The target is the McjB C-terminal domain-containing protein from Acidobacteriota, named for a microcin J25-processing protein. The sequence here may cover just one domain.

Target: MGLLVFEAYVRLIAFDLYLRRGSFSALYERVRGCPVRIGVARLGSVERICAAVDLATIWYWKEVLCLQRSAATVCMLRKHGIPAELVIGAQSTPFKAHAWVEADGSVVNDKPYMPTKYTVLDRC

The site spans helices, strands and loops, and the binder is a 116-residue nanobody.

Starting binder: EVQLVESGGGLVQPGRSLTLSCAASGFTSDINAWGWYRQAPGKQRELVAAIIEGLFNIADSVKGRFTISRDNAKNSIYLQMNSLRPEDTALYYCAAAAIDGEEEYWGQGTQVTVSS

Modelled complex:
């Protein structure tokens, strides 16, 4: 768990920098470029990796945005050999935009009802 | 504070086209999500299109006829409405928000009337 939390923390910093220096498009293309690693020994399951990101978020010095957290989670899952997608959605009433992570067709880092609450704009 | 101003509404004949625009002013640096809504008399407001940068979704009721686009340089979004029908008659609203934002911003609306 400690190694996973450290990796998650580093990834939160990296995506924080993408958002501060770049834009949504820069972050989105970075996530699109994260490959699913093959032939790796898995250190954790989806649950352990998501828990590590949650713990890293608690230790973060400022509020962690859902886009930042979700981008970090997707790339971390992929590095550990787990296919995953970043999902961007918009809610009709009230108008809101949100990001979450799906793996094996399930929401893994947020409430399971996200795809019914939000209209999906894209997956990467 | 963010202010949204819609324009481009009017009276048009069925089958014609109309382009709506929505311009944002104020502290817009963290606005990255936009939507077009419409409200017909006696009906609830409905989302007809949404866009985040180049990612978009169009409601099934207008898919193939309406498109949404964004001009980053002008802090503006557009709704292109083609093949207009009388049932498209409504007050059209622009909305904007940040991803993870707690507040959404709304315009005052622009009337679109499709009639012979």

Residues are numbered sequentially along each chain, not by an antibody scheme. All structures and binding effects here are computed, and none has been tested in an experiment. Each step makes its swaps in the running best, initially the starting binder.

Q: Does L55→F leave predicted binding unchanged?

A: No, predicted binding goes up, and the swap is kept. In CDR2, leucine rests against target F24, Y28 and D122. Phenylalanine trades F24 for target I88 and L121, while binder I52 also reaches I88. The larger ring probably fills this hydrophobic patch better.

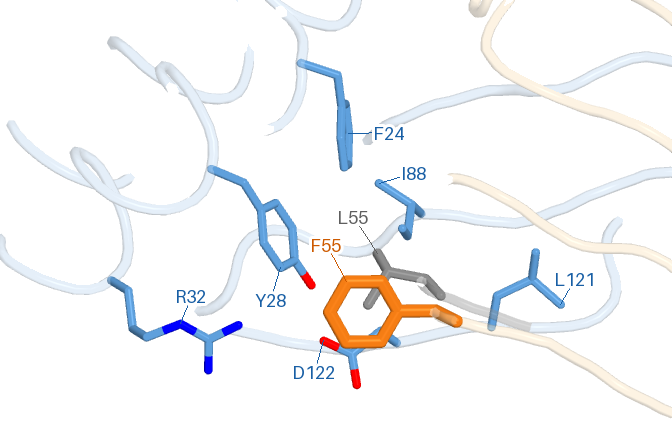
L55→F near target F24, Y28, I88 and L121, with the old side chain gray, the new one orange and target residues blue. Throughout, dashed lines are the polar contacts of just the one model drawn; the text goes by what most predictions agree on, which may be fewer bonds.

Q: Could you help me check whether the E53→D version is a better binder than the running best?

A: Yes, it is predicted to be better, and it becomes the running best. Both acids at this CDR2 position touch target F24 and hydrogen-bond to target S25. The contacts do not explain the gain, though the shorter aspartate may lose less freedom on binding.

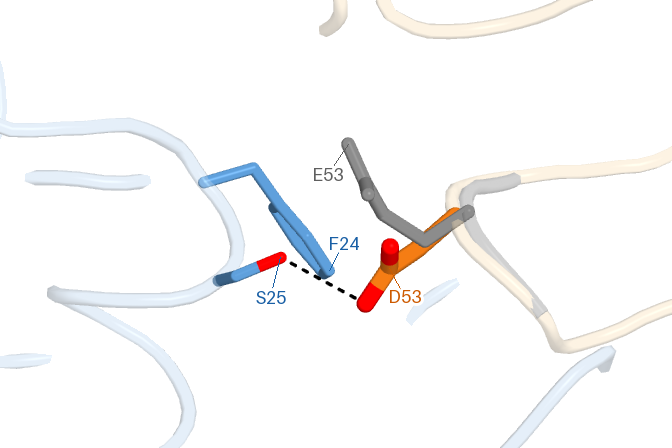
E53→D beside target F24 and S25.

Q: Claim: the I31→N + A97→V variant and the running best are expected to bind about equally. True or false?

A: False; the variant is expected to bind better, and both swaps carry forward. In CDR1, I31 has no lasting contact, whereas N31 hydrogen-bonds to the backbone of target F24, as binder D30 now does too. In CDR3, valine keeps target F95 and adds K96, although binder E102 loses a backbone hydrogen bond to that lysine. Neither swap can be credited alone.

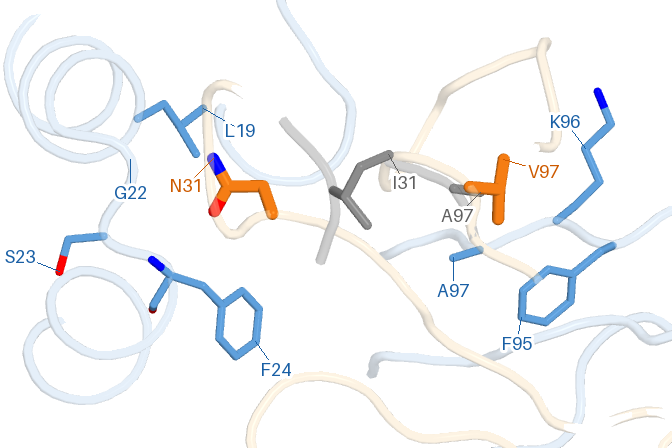
I31→N + A97→V with target S23, F24, F95 and K96.

Q: Does A98→Y make the modelled association less stable?

A: No, the modelled association becomes more stable, so Y98 stays. This CDR3 alanine only grazes target A97, and tyrosine finds no consistent partner on the target. The contacts leave the improvement unexplained.

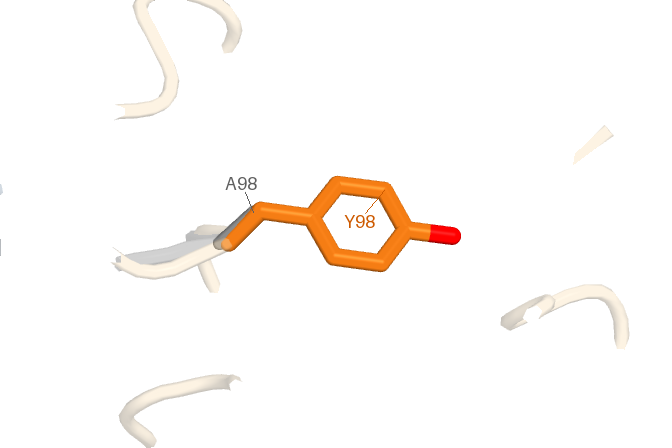
A98→Y, with no target residue near enough to draw.

Q: Could I trouble you to assess whether V97→W makes a better or a worse binder?

A: A far worse one, by prediction, so V97 stays. Valine lies against target F95 and K96, but with tryptophan the binder cannot be placed reliably. The indole is probably too bulky for a CDR3 spot that accepts alanine or valine.

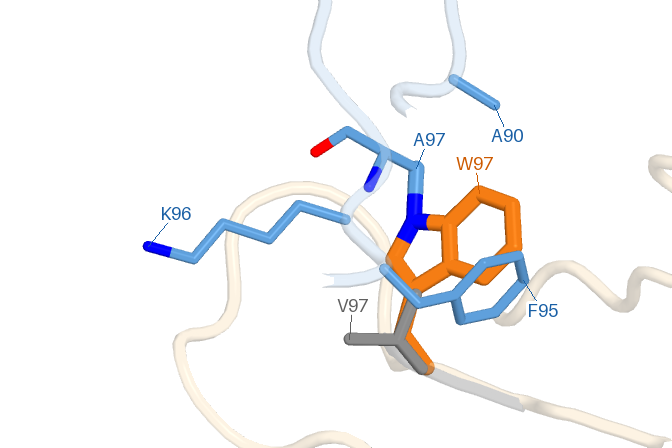
V97→W near target A90, F95, K96 and A97.

Q: Does G35→Y sacrifice computed binding strength?

A: Yes, a great deal of computed strength is lost, and the swap is dropped. This CDR1 glycine just brushes target F95, and the tyrosine variant has no dependable bound arrangement. Lacking a side chain, glycine may leave room for the target's ring.

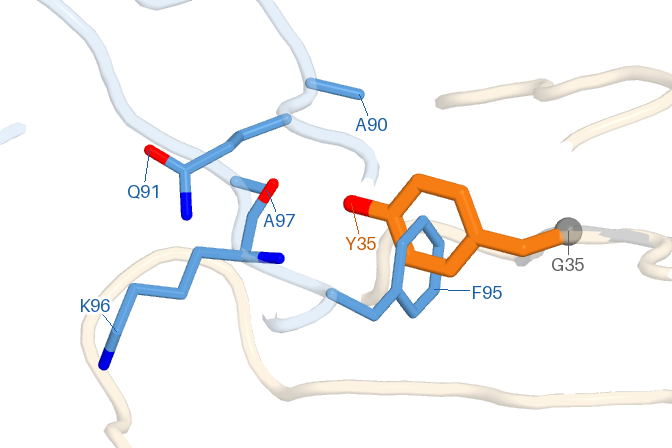
G35→Y laid onto the earlier design's pose, near target A90, Q91 and F95.

Q: Does F55→L leave predicted binding unchanged?

A: No, predicted binding goes down sharply, and F55 remains. Leucine regains target F24 but gives up L121. Binder I52 loses target I88, while binder A33 picks up target F95. This reversal supports the idea that the ring fits the patch better.

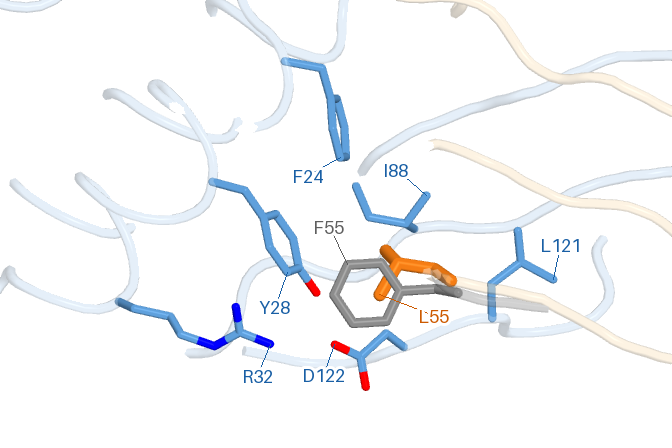
F55→L among target F24, Y28, I88, L121 and D122.

Q: I would be grateful for a check: is the D100→Y version a better binder than the running best?

A: No, it is predicted to be much poorer and is set aside. In CDR3, D100 sits against target C66, hydrogen-bonds to its backbone, and pairs backbone to backbone with target A97. Tyrosine yields no trustworthy placement, suggesting that a large ring cannot replace this compact polar anchor.

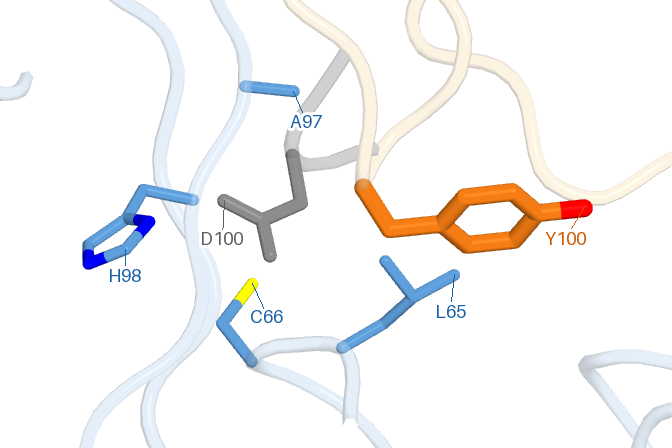
D100→Y laid onto the earlier design's pose, near target L65, C66, A97 and H98.

Q: Claim: the D53→Q variant and the running best are expected to bind about equally. True or false?

A: False; the variant is expected to bind worse, so D53 stays. Both residues touch target F24, so the contacts offer no explanation. Since glutamate and glutamine each trail aspartate, a short side chain may be what suits this position.

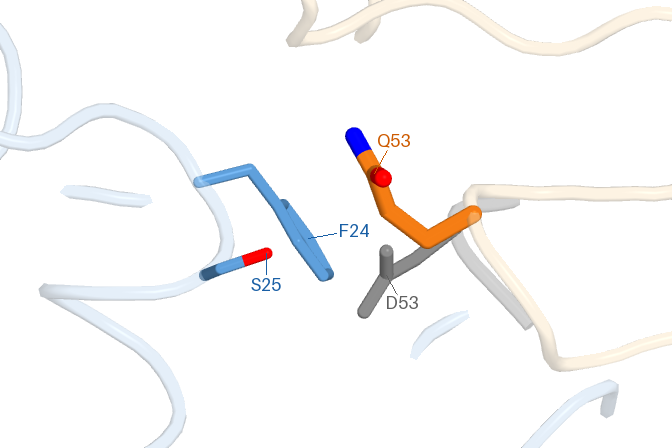
D53→Q beside target F24 and S25.

Q: Does I99→V make the modelled association less stable?

A: Yes, the modelled association weakens, and I99 is retained. This CDR3 isoleucine bridges target F24 and A97, whereas valine touches target A97 and H98. One carbon shorter, it apparently cannot reach the helix bearing F24.

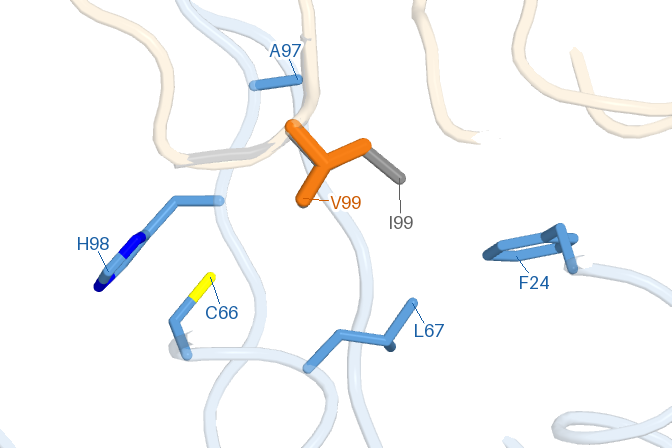
I99→V near target F24, L67, A97 and H98.

Q: Would you assess whether F55→P makes a better or a worse binder?

A: A much worse binder in the prediction, so the running best stands. Proline keeps only target D122, losing Y28, I88 and L121. Its small ring probably cannot cover the patch, and its constrained backbone may also distort CDR2.

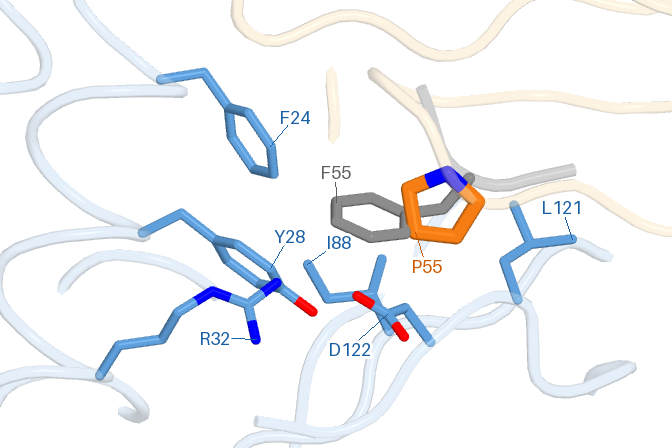
F55→P among target Y28, I88, L121 and D122.

Q: Does G35→L sacrifice computed binding strength?

A: Yes, computed strength falls steeply, and glycine stays. Where G35 lightly meets target F95, leucine leaves the binder without a credible docked position. Aliphatic and aromatic replacements both fare badly, which points to a lack of space.

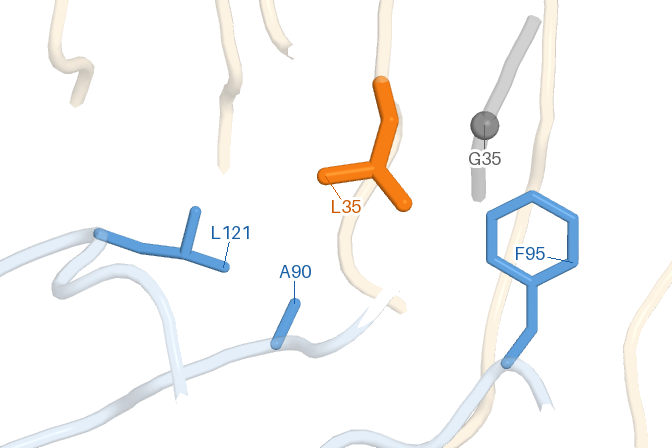
G35→L near target A90, F95 and L121.

Q: Does D100→T leave predicted binding unchanged?

A: No, predicted binding goes far down, and the swap is discarded. Threonine touches target L65 but loses the hydrogen bonds to target C66 and A97. Binder D30 also loses target S23, while binder A33 gains target F95. Because threonine is small, the missing bonds are a likelier cause than bulk.

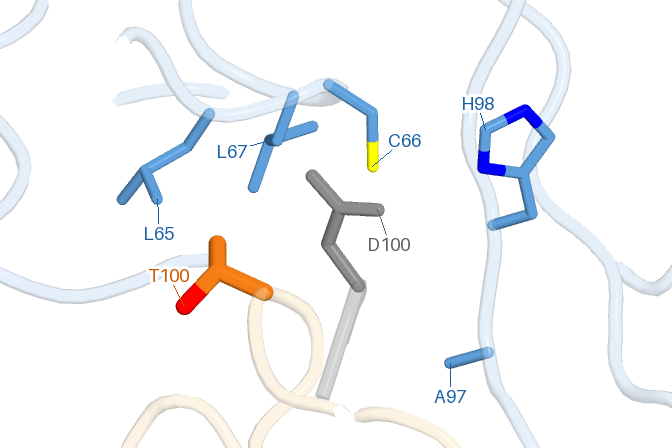
D100→T near target L65, C66, L67 and A97.

Q: Please check this for me: is the E104→K version a better binder than the running best?

A: No, they are predicted to be on par, and E104 stays. Either side chain at this CDR3 position lies along target P94 and F95, though in the variant binder Y37 no longer packs against target S92. Tolerance of the charge reversal suggests that the contact uses the side chain's carbon stem.

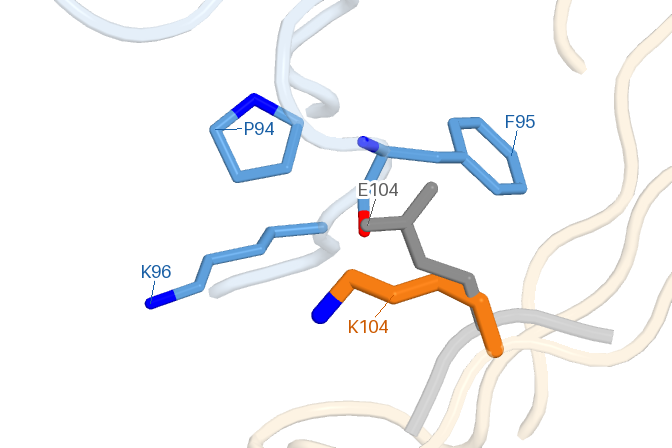
E104→K beside target P94, F95 and K96.

Q: Claim: the N57→L variant and the running best are expected to bind about equally. True or false?

A: False; the variant is expected to bind far worse and is not kept. In CDR2, leucine retains asparagine's contact with target T119 and adds L121, while binder Y37 loses its packing against target S92. These changes hardly explain so large a drop, though the position may prefer a polar residue.

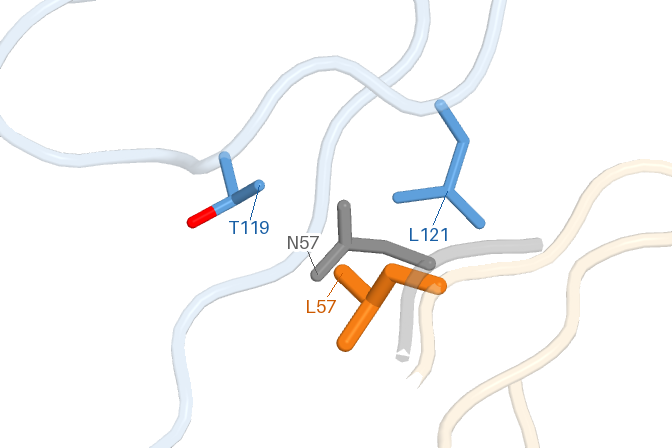
N57→L beside target T119 and L121.

Q: Does I52→M make the modelled association less stable?

A: Yes, it is less stable as modelled, so I52 remains. This CDR2 isoleucine meets target F24, I88 and L121, but methionine holds only F24. Binder F55 loses target I88, binder I99 trades target F24 for C66, and binder D100 gains a hydrogen bond to target H98. The branched isoleucine may help organize the surrounding hydrophobic cluster.

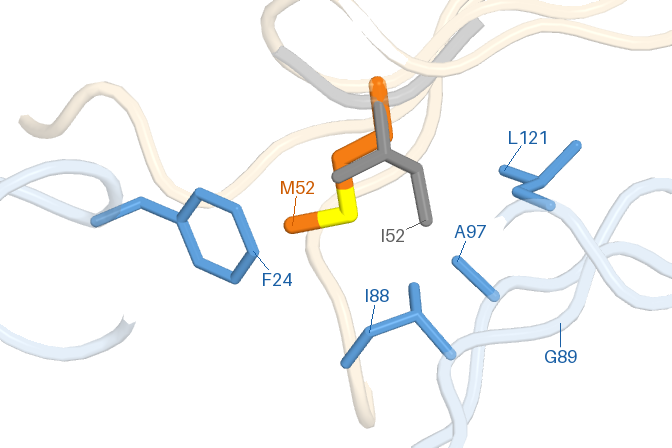
I52→M near target F24, I88 and L121.

Q: Could you assess whether A33→I + I99→W makes a better or a worse binder?

A: A worse binder, as computed, and neither swap is kept. In CDR1, A33 only skims target F95 and A97, while I33 presses on both, plus A90 and L121. W99 keeps target F24 and A97 and adds C66, L67, I88, H98 and A99.

Binder N31 and D53 gain hydrogen bonds to target F24 and S25, respectively. However, binder I52 loses target I88 and L121, and binder F55 trades I88 for F24. The added bulk may displace CDR2, but this step cannot assign the loss to either swap.

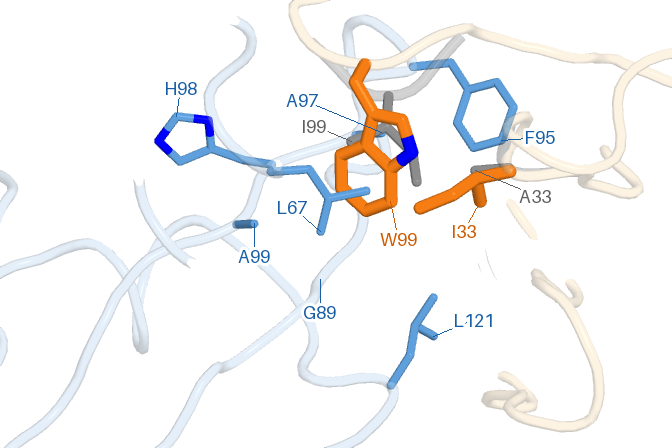
A33→I + I99→W with target L67, F95, A97, H98 and L121.

The best design overall carries I31→N + E53→D + L55→F + A97→V + A98→Y. It is predicted to bind far better than the starting binder, with a confidently modelled interface.

Final binder: EVQLVESGGGLVQPGRSLTLSCAASGFTSDNNAWGWYRQAPGKQRELVAAIIDGFFNIADSVKGRFTISRDNAKNSIYLQMNSLRPEDTALYYCAAVYIDGEEEYWGQGTQVTVSS

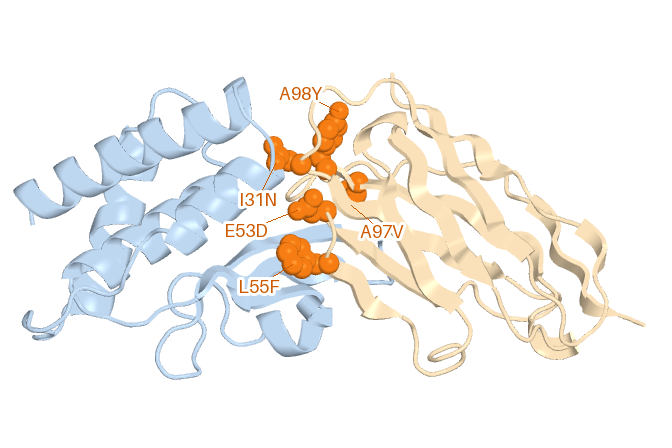
The final complex, with the target pale blue, the binder pale orange and side chains that differ from the start as orange spheres.

Against this target, the predictions favor a closely fitted hydrophobic cluster: an aromatic ring at binder 55 and isoleucines at 52 and 99, together covering target F24, Y28, I88, A97 and L121. Around it they favor short polar residues, with binder D100 bonding to the backbone of target C66 and A97, binder D30 and D53 beside target F24, and binder N57 against target T119.

Target F95 is surrounded by binder Y37, A95, V97 and E104, with G35 apparently leaving it room, while framework Y37 and L47 meet target S92. Binder 104 accepts glutamate or lysine, N31 and V97 are supported as a pair, and Y98 helps for no evident reason. The predictions argue against bulk at binder 35 and 97, smaller side chains at 55 and 99, longer ones at 53, methionine at 52, leucine at 57, and giving up the hydrogen bonds of D100.